# Fitting a minibinder to a ketosteroid isomerase homolog

A lone phenylalanine sat in a loop at this site on a ketosteroid isomerase homolog from Promicromonosporaceae. Beside it ran a helical stretch, charged at one end and rich in small side chains at the other. All structures and binding effects here are model predictions, and experiments might show otherwise.

Target: MVSTWAGFQAAQRSALAALVAGDPHGFQQLWDHTPDVSLLGAFGGVARGWDEVRDRLAAVAVTYGNGVYRRLDQLDEHVHGDTAWMVHVEEIHSRSATGEREVRERRVTKVYRRGEDGWRIVHMHSDPLVSSSFPDGDDGGNGG

Starting minibinder: DDDDDDVRRMLRRLARVLRDALANVSRKRRGGGDGDRAEHEIIREFVEVHRFLKKRNLPLADDLRDIMRTYLRDRDAKALRRLVRKFRRKALR

The binder met the site mainly with its second and third helices. Each mutant was made from the best design so far, the incumbent, and compared with it. Edited residues always belong to the binder.

## Asp39, Tyr65 and Val75

The first mutant had aspartate in place of Glu39, tyrosine in place of Arg65 and valine in place of Arg75. Glu39 had formed a salt bridge with target Arg56. Arg65 had packed against target Val62 and Thr63 and hydrogen-bonded to the Arg95 backbone, while Arg75 had bonded to the backbone of target Phe43 and Gly44.

Predicted affinity fell sharply. No reliable pose emerged, so the loss could not be traced to one edit.

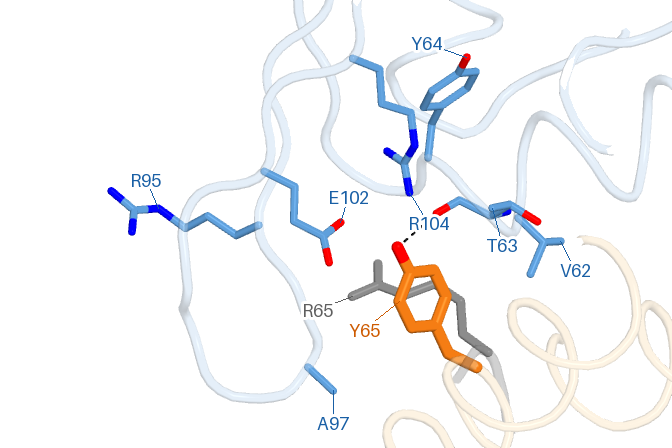
Tyrosine in place of Arg65 near target Val62, Thr63 and Arg95, with the old side chain gray, the new one orange and target residues blue. In every panel, a dashed line is a polar contact in that particular model; the description keeps to bonds found in a majority of the models.

## Asn44 and Met72

Asparagine went in place of Arg44, which paired with target Asp55 but lay near the like-charged Arg54. Methionine went in place of Leu72, which rested on target Phe43.

This mutant was expected to be a weaker binder. Asn44 hydrogen-bonded to Asp55 and Met72 still met Phe43, so either the lost salt bridge or methionine's greater flexibility may have been costly.

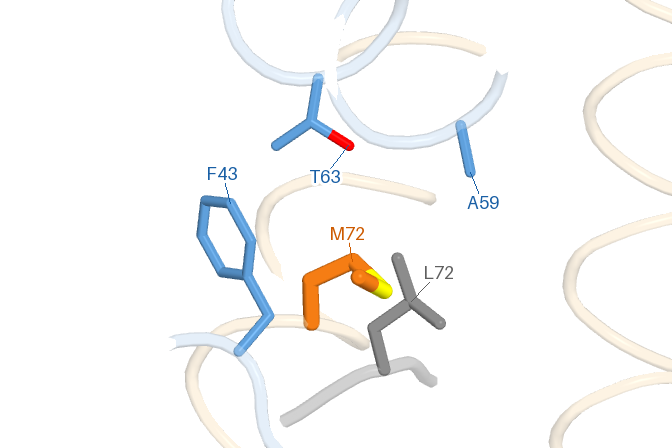
Methionine in place of Leu72, with target Phe43, Ala59 and Thr63.

## Asp47 and Lys65

This mutant carried aspartate in place of Val47, which lay on target Ala58 and Ala59, and lysine in place of Arg65, the contact to target Val62, Thr63 and Arg95.

It was predicted to bind much more weakly and had no dependable pose. Burying a carboxylate against alanines is generally costly, and lysine keeps arginine's charge without its broad hydrogen-bonding group.

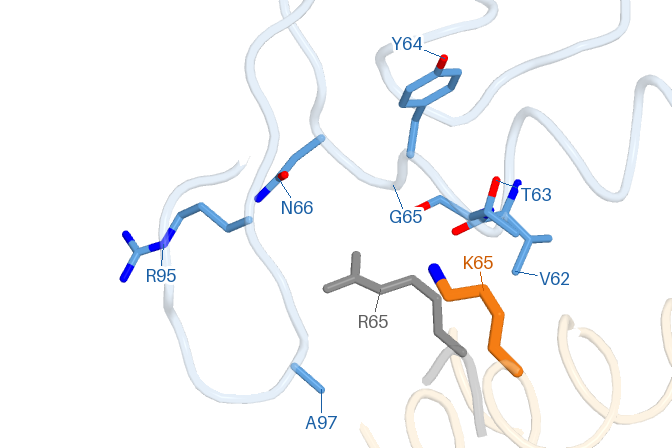
Lysine in place of Arg65, overlaid on the earlier pose near target Val62, Thr63 and Arg95.

## His44, Arg47 and Met65

Histidine in place of Arg44 changed the partner of target Asp55. With it came arginine in place of Val47, over the target's alanines, and methionine in place of Arg65, beside target Val62.

Predicted affinity was far lower, and the binder's placement was uncertain. The small nonpolar patch plausibly suited arginine no better than aspartate, although the other edits clouded the comparison.

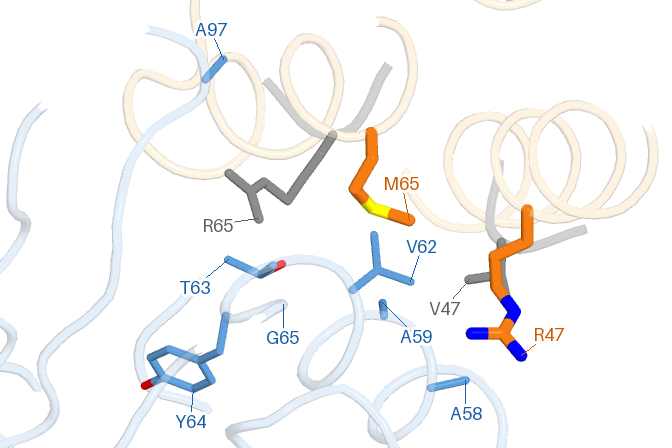
Methionine in place of Arg65 and arginine in place of Val47, with target Ala58, Ala59, Val62 and Thr63.

## Asp39 and Gln68

Aspartate in place of Glu39 shortened the partner of target Arg56. Glutamine stood in place of Met68, which had covered target Ala59 and Val62.

A much weaker binder was expected, with no convincing pose. A polar amide may have been a poor cover for those nonpolar residues.

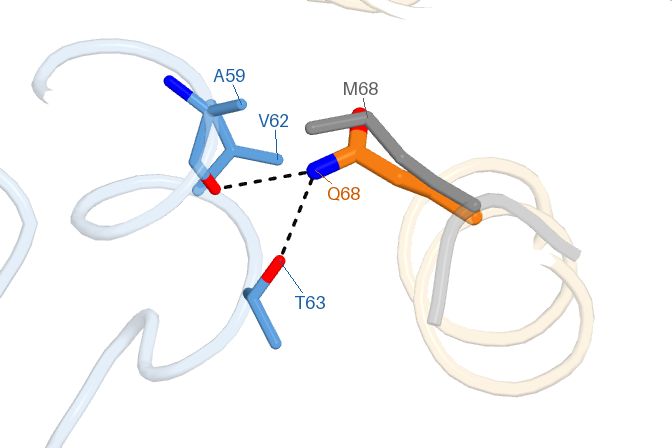
Glutamine in place of Met68, with target Ala59, Val62 and Thr63.

## Tyr39 and Asn69

Tyrosine was put in place of Glu39, the partner of target Arg56, and asparagine in place of Arg69. That arginine had packed on target Thr63, bonded to its backbone and paired with Glu102.

Predicted affinity hardly moved, and the incumbent stayed. Tyr39 hydrogen-bonded to Arg56, Asn69 still touched Thr63, and binder Arg73 reached target Phe43 while Arg75 lost its backbone bonds. Neither original salt bridge seemed indispensable.

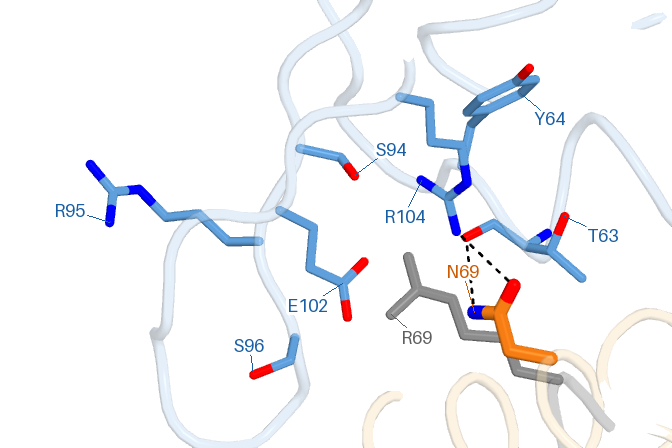
Asparagine in place of Arg69, with target Thr63, Glu102 and Arg104.

## Tyr65 and Tyr68

Tyrosines stood in place of Arg65 and Met68, which together had covered target Ala59, Val62 and Thr63.

Predicted affinity dropped steeply, and no pose could be trusted. Two rings may have crowded this part of the target helix.

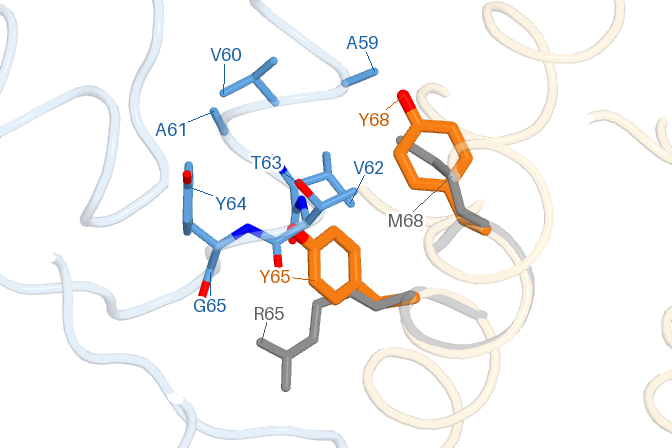
Tyrosines in place of Arg65 and Met68, overlaid on the earlier pose near target Ala59, Val62 and Thr63.

## Phe39, His65 and Asn69

This mutant had phenylalanine in place of Glu39, histidine in place of Arg65 and asparagine in place of Arg69. The old residues had made polar contacts with target Arg56, Arg95 and Glu102, respectively.

It was predicted to bind far more weakly, without a settled pose. Asn69 had been tolerated earlier, so suspicion fell on the other two edits.

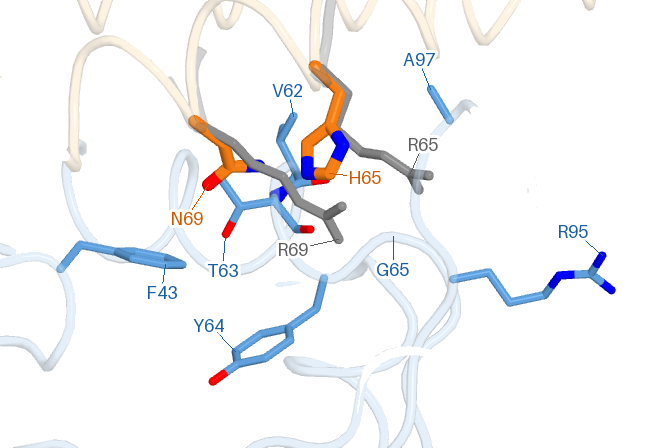
Histidine in place of Arg65 and asparagine in place of Arg69, overlaid on the earlier pose near target Phe43, Val62 and Thr63.

## Ser40, Ser47 and Glu69

Serines went in place of His40, which touched target Glu52 and Asp55, and of Val47, on the target's alanines. Glutamate went in place of Arg69, the partner of target Glu102.

Predicted affinity was much lower, and the complex was poorly defined. Lost nonpolar packing at position 47 was one possible cause among the three.

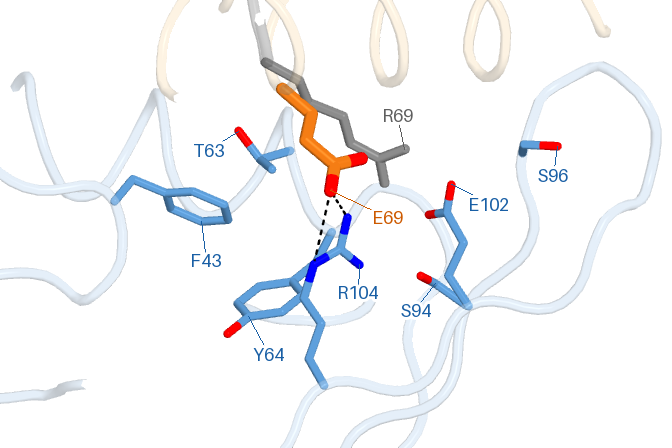
Glutamate in place of Arg69, with target Thr63, Glu102 and Arg104.

## Arg36 and Pro69

Arginine stood in place of Asp36, a loop residue with no lasting target contact. Proline stood in place of Arg69, which had engaged target Thr63 and Glu102.

The mutant was expected to be a much stronger binder and became the incumbent. Pro69 packed against target Phe43 and Thr63. Binder His40, Arg44 and Val47 gained packing on target Asp51, Asp55 and Val62, respectively, although Arg75 lost its backbone bonds.

Proline usually strains a helix, but here it may have allowed a closer fit. Arg36 made no steady contact, yet could have contributed through its charge.

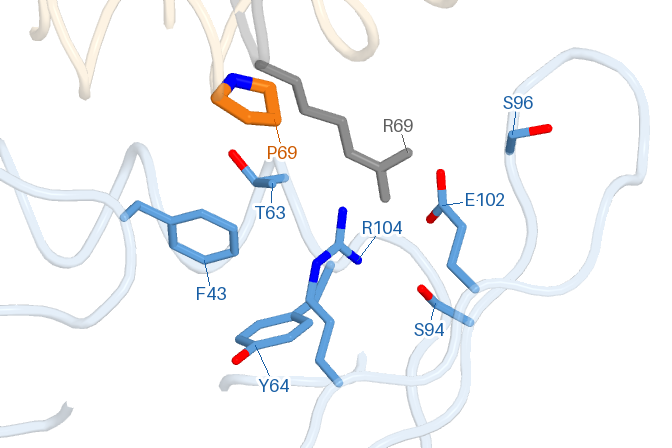
Proline in place of Arg69, with target Phe43, Thr63 and Glu102.

## Phe39, Arg54 and Leu69

The edits were phenylalanine in place of Glu39, arginine in place of Lys54 and leucine in place of Pro69. The old residues had, in turn, paired with target Arg56, grazed Gly65, and packed on Phe43 and Thr63.

Predicted affinity fell a long way, leaving no credible pose. Phe39 had now appeared in two such losses, though never alone.

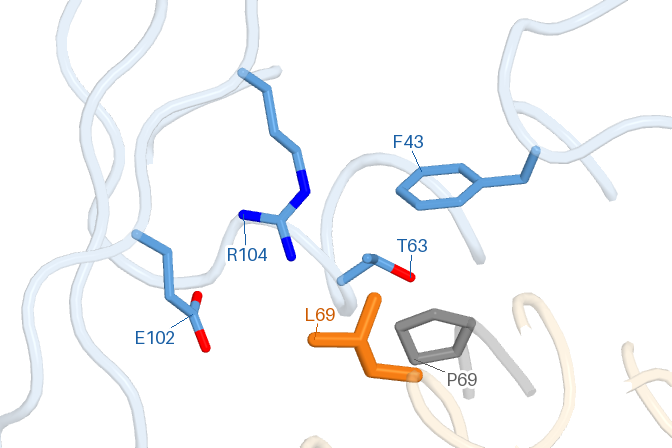
Leucine in place of Pro69, with target Phe43 and Thr63.

## Phe43, Ile68 and Glu69

Phenylalanine went in place of Ile43, which lay on target Asp55 and Arg56. Isoleucine went in place of Met68, on target Ala59 and Val62, and glutamate in place of Pro69, on target Phe43 and Thr63.

This mutant was predicted to bind more tightly and took over as incumbent. The binder's new ring extended to target Ala59, which Ile68 also touched, and binder Leu72 gained target Val60. Glu69 kept proline's partners and formed a salt bridge with target Arg104, despite the nearby Glu102.

Fuller packing and the new charge pair may both have helped. Glu69 had earlier been part of a heavy loss, so its effect probably depended on the accompanying residues.

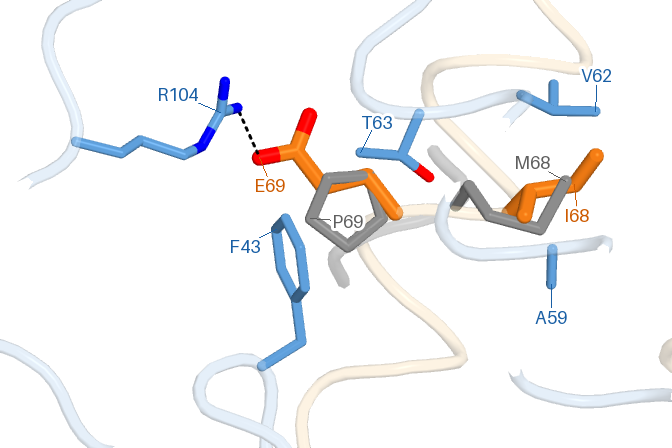
Glutamate in place of Pro69 and isoleucine in place of Met68, with target Phe43, Ala59, Thr63 and Arg104.

## Leu2 and Ser40

Leucine stood in place of Asp2, which had no steady target contact. Serine stood in place of His40, which packed on target Asp51, Glu52 and Asp55 and hydrogen-bonded to the last.

Predicted affinity was essentially unchanged, and neither edit was kept. Ser40 bonded to Asp55 and the Asp51 backbone, suggesting that a small polar residue sufficed. Binder Arg36 reached target Glu52, while Arg65 lost its bond to target Arg95.

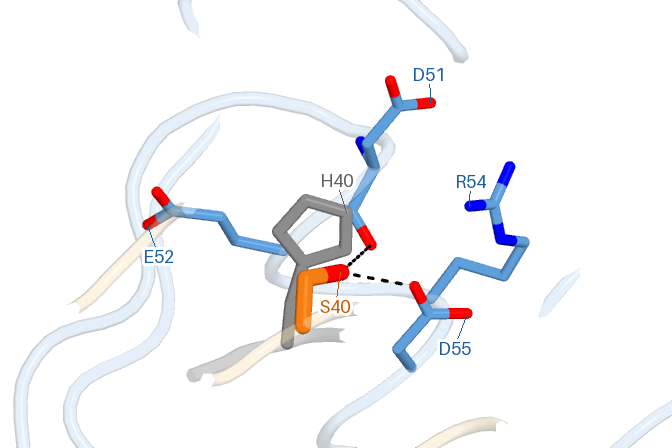
Serine in place of His40, with target Asp51, Glu52 and Asp55.

## Asn44 and Leu65

Asparagine went in place of Arg44, near target Arg54, and leucine in place of Arg65. Besides packing on target Val62 and Thr63, Arg65 now bonded to the Thr63 and Arg95 backbones and paired with Glu102.

The mutant was expected to be a far weaker binder. Asn44 only brushed Asp55, and Leu65 kept just Val62. The binder shifted, separating Ile68 from target Ala59 and Glu69 from target Phe43. Arg65's polar contacts had probably helped anchor the third helix.

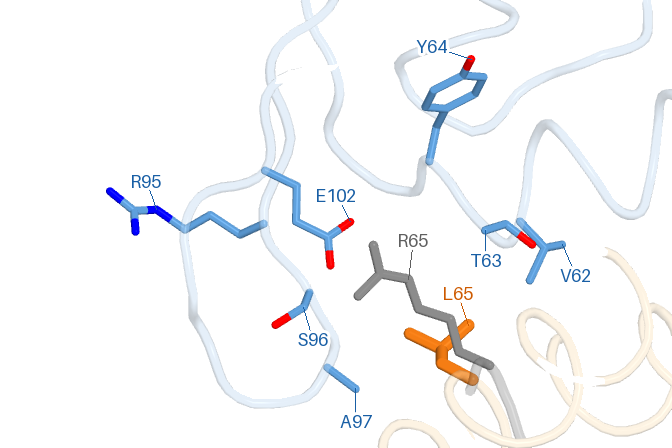
Leucine in place of Arg65, with target Val62, Thr63, Arg95 and Glu102.

## Arg28 and Leu43

Arginine was put in place of Lys28, which had no regular target partner, and leucine in place of binder Phe43, which covered target Asp55, Arg56 and Ala59.

Predicted affinity held about level, so the incumbent remained. Leu43 retained Arg56 and Ala59, implying that nonpolar bulk mattered more than aromaticity.

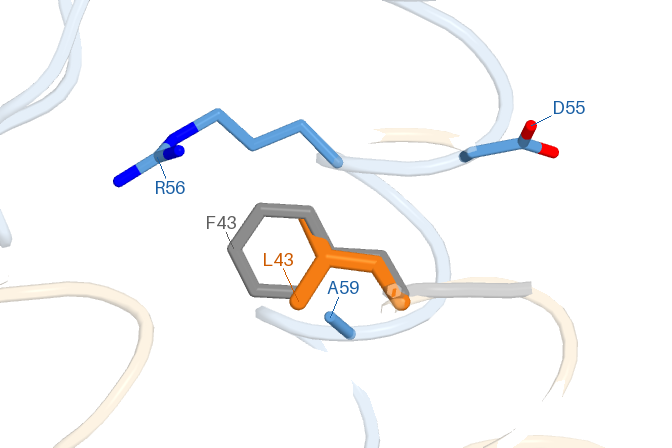
Leucine in place of binder Phe43, with target Asp55, Arg56 and Ala59.

## Pro5, Leu39 and Asn51

Proline in place of Asp5 and asparagine in place of Arg51 changed residues without steady target contacts. Leucine in place of Glu39 changed the partner of target Arg56.

The mutant was predicted to bind about as tightly and was not adopted. Leu39 barely reached Arg56, and Asn51 skimmed target Val62. The salt bridge again looked dispensable, so its loss alone could not explain the Phe39 results.

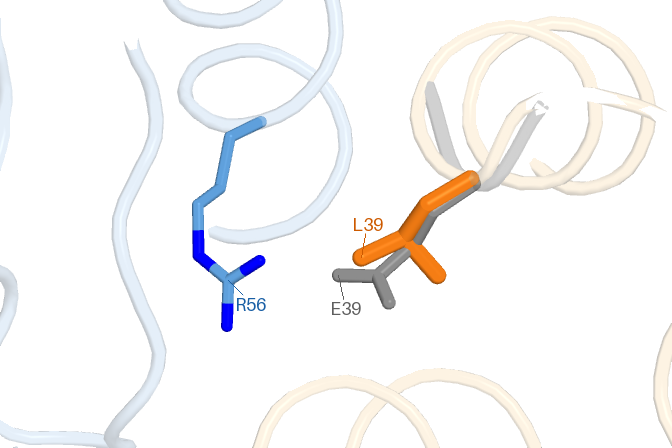
Leucine in place of Glu39, with target Arg56.

## The final design

The best design carried Arg36, Phe43, Ile68 and Glu69. Its predicted affinity was far higher than at the start, and its interface was modelled with confidence.

Final sequence: DDDDDDVRRMLRRLARVLRDALANVSRKRRGGGDGRRAEHEIFREFVEVHRFLKKRNLPLADDLRDIIETYLRDRDAKALRRLVRKFRRKALR

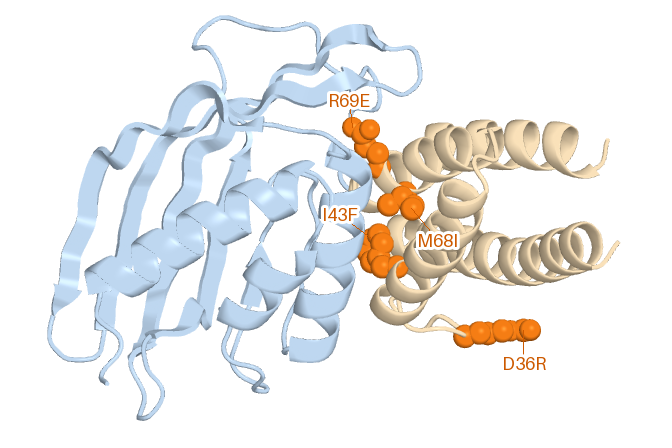
The final complex, with the target pale blue, the binder pale orange and side chains that differ from the start as orange spheres.

## What the target wanted

The predictions favored nonpolar cover for the target helix from Arg56 to Val62: phenylalanine or leucine at binder position 43, valine at 47, isoleucine or methionine at 68, and leucine at 72, which also met target Phe43. They favored arginine at 65, combining packing with backbone hydrogen bonds and a salt bridge to target Glu102. At 69, proline or glutamate could pack against target Phe43 and Thr63 in the right setting, with glutamate also reaching Arg104. Positions 39 and 40 accepted some variety.

The edits to avoid were replacements of Arg65, polar or charged residues at 47, glutamine or tyrosine at 68, and aspartate or phenylalanine at 39. Replacing Arg44 was also unpromising. Each of these appeared only in mutants with lower predicted affinity, but always alongside other edits, so the individual costs remained inferences.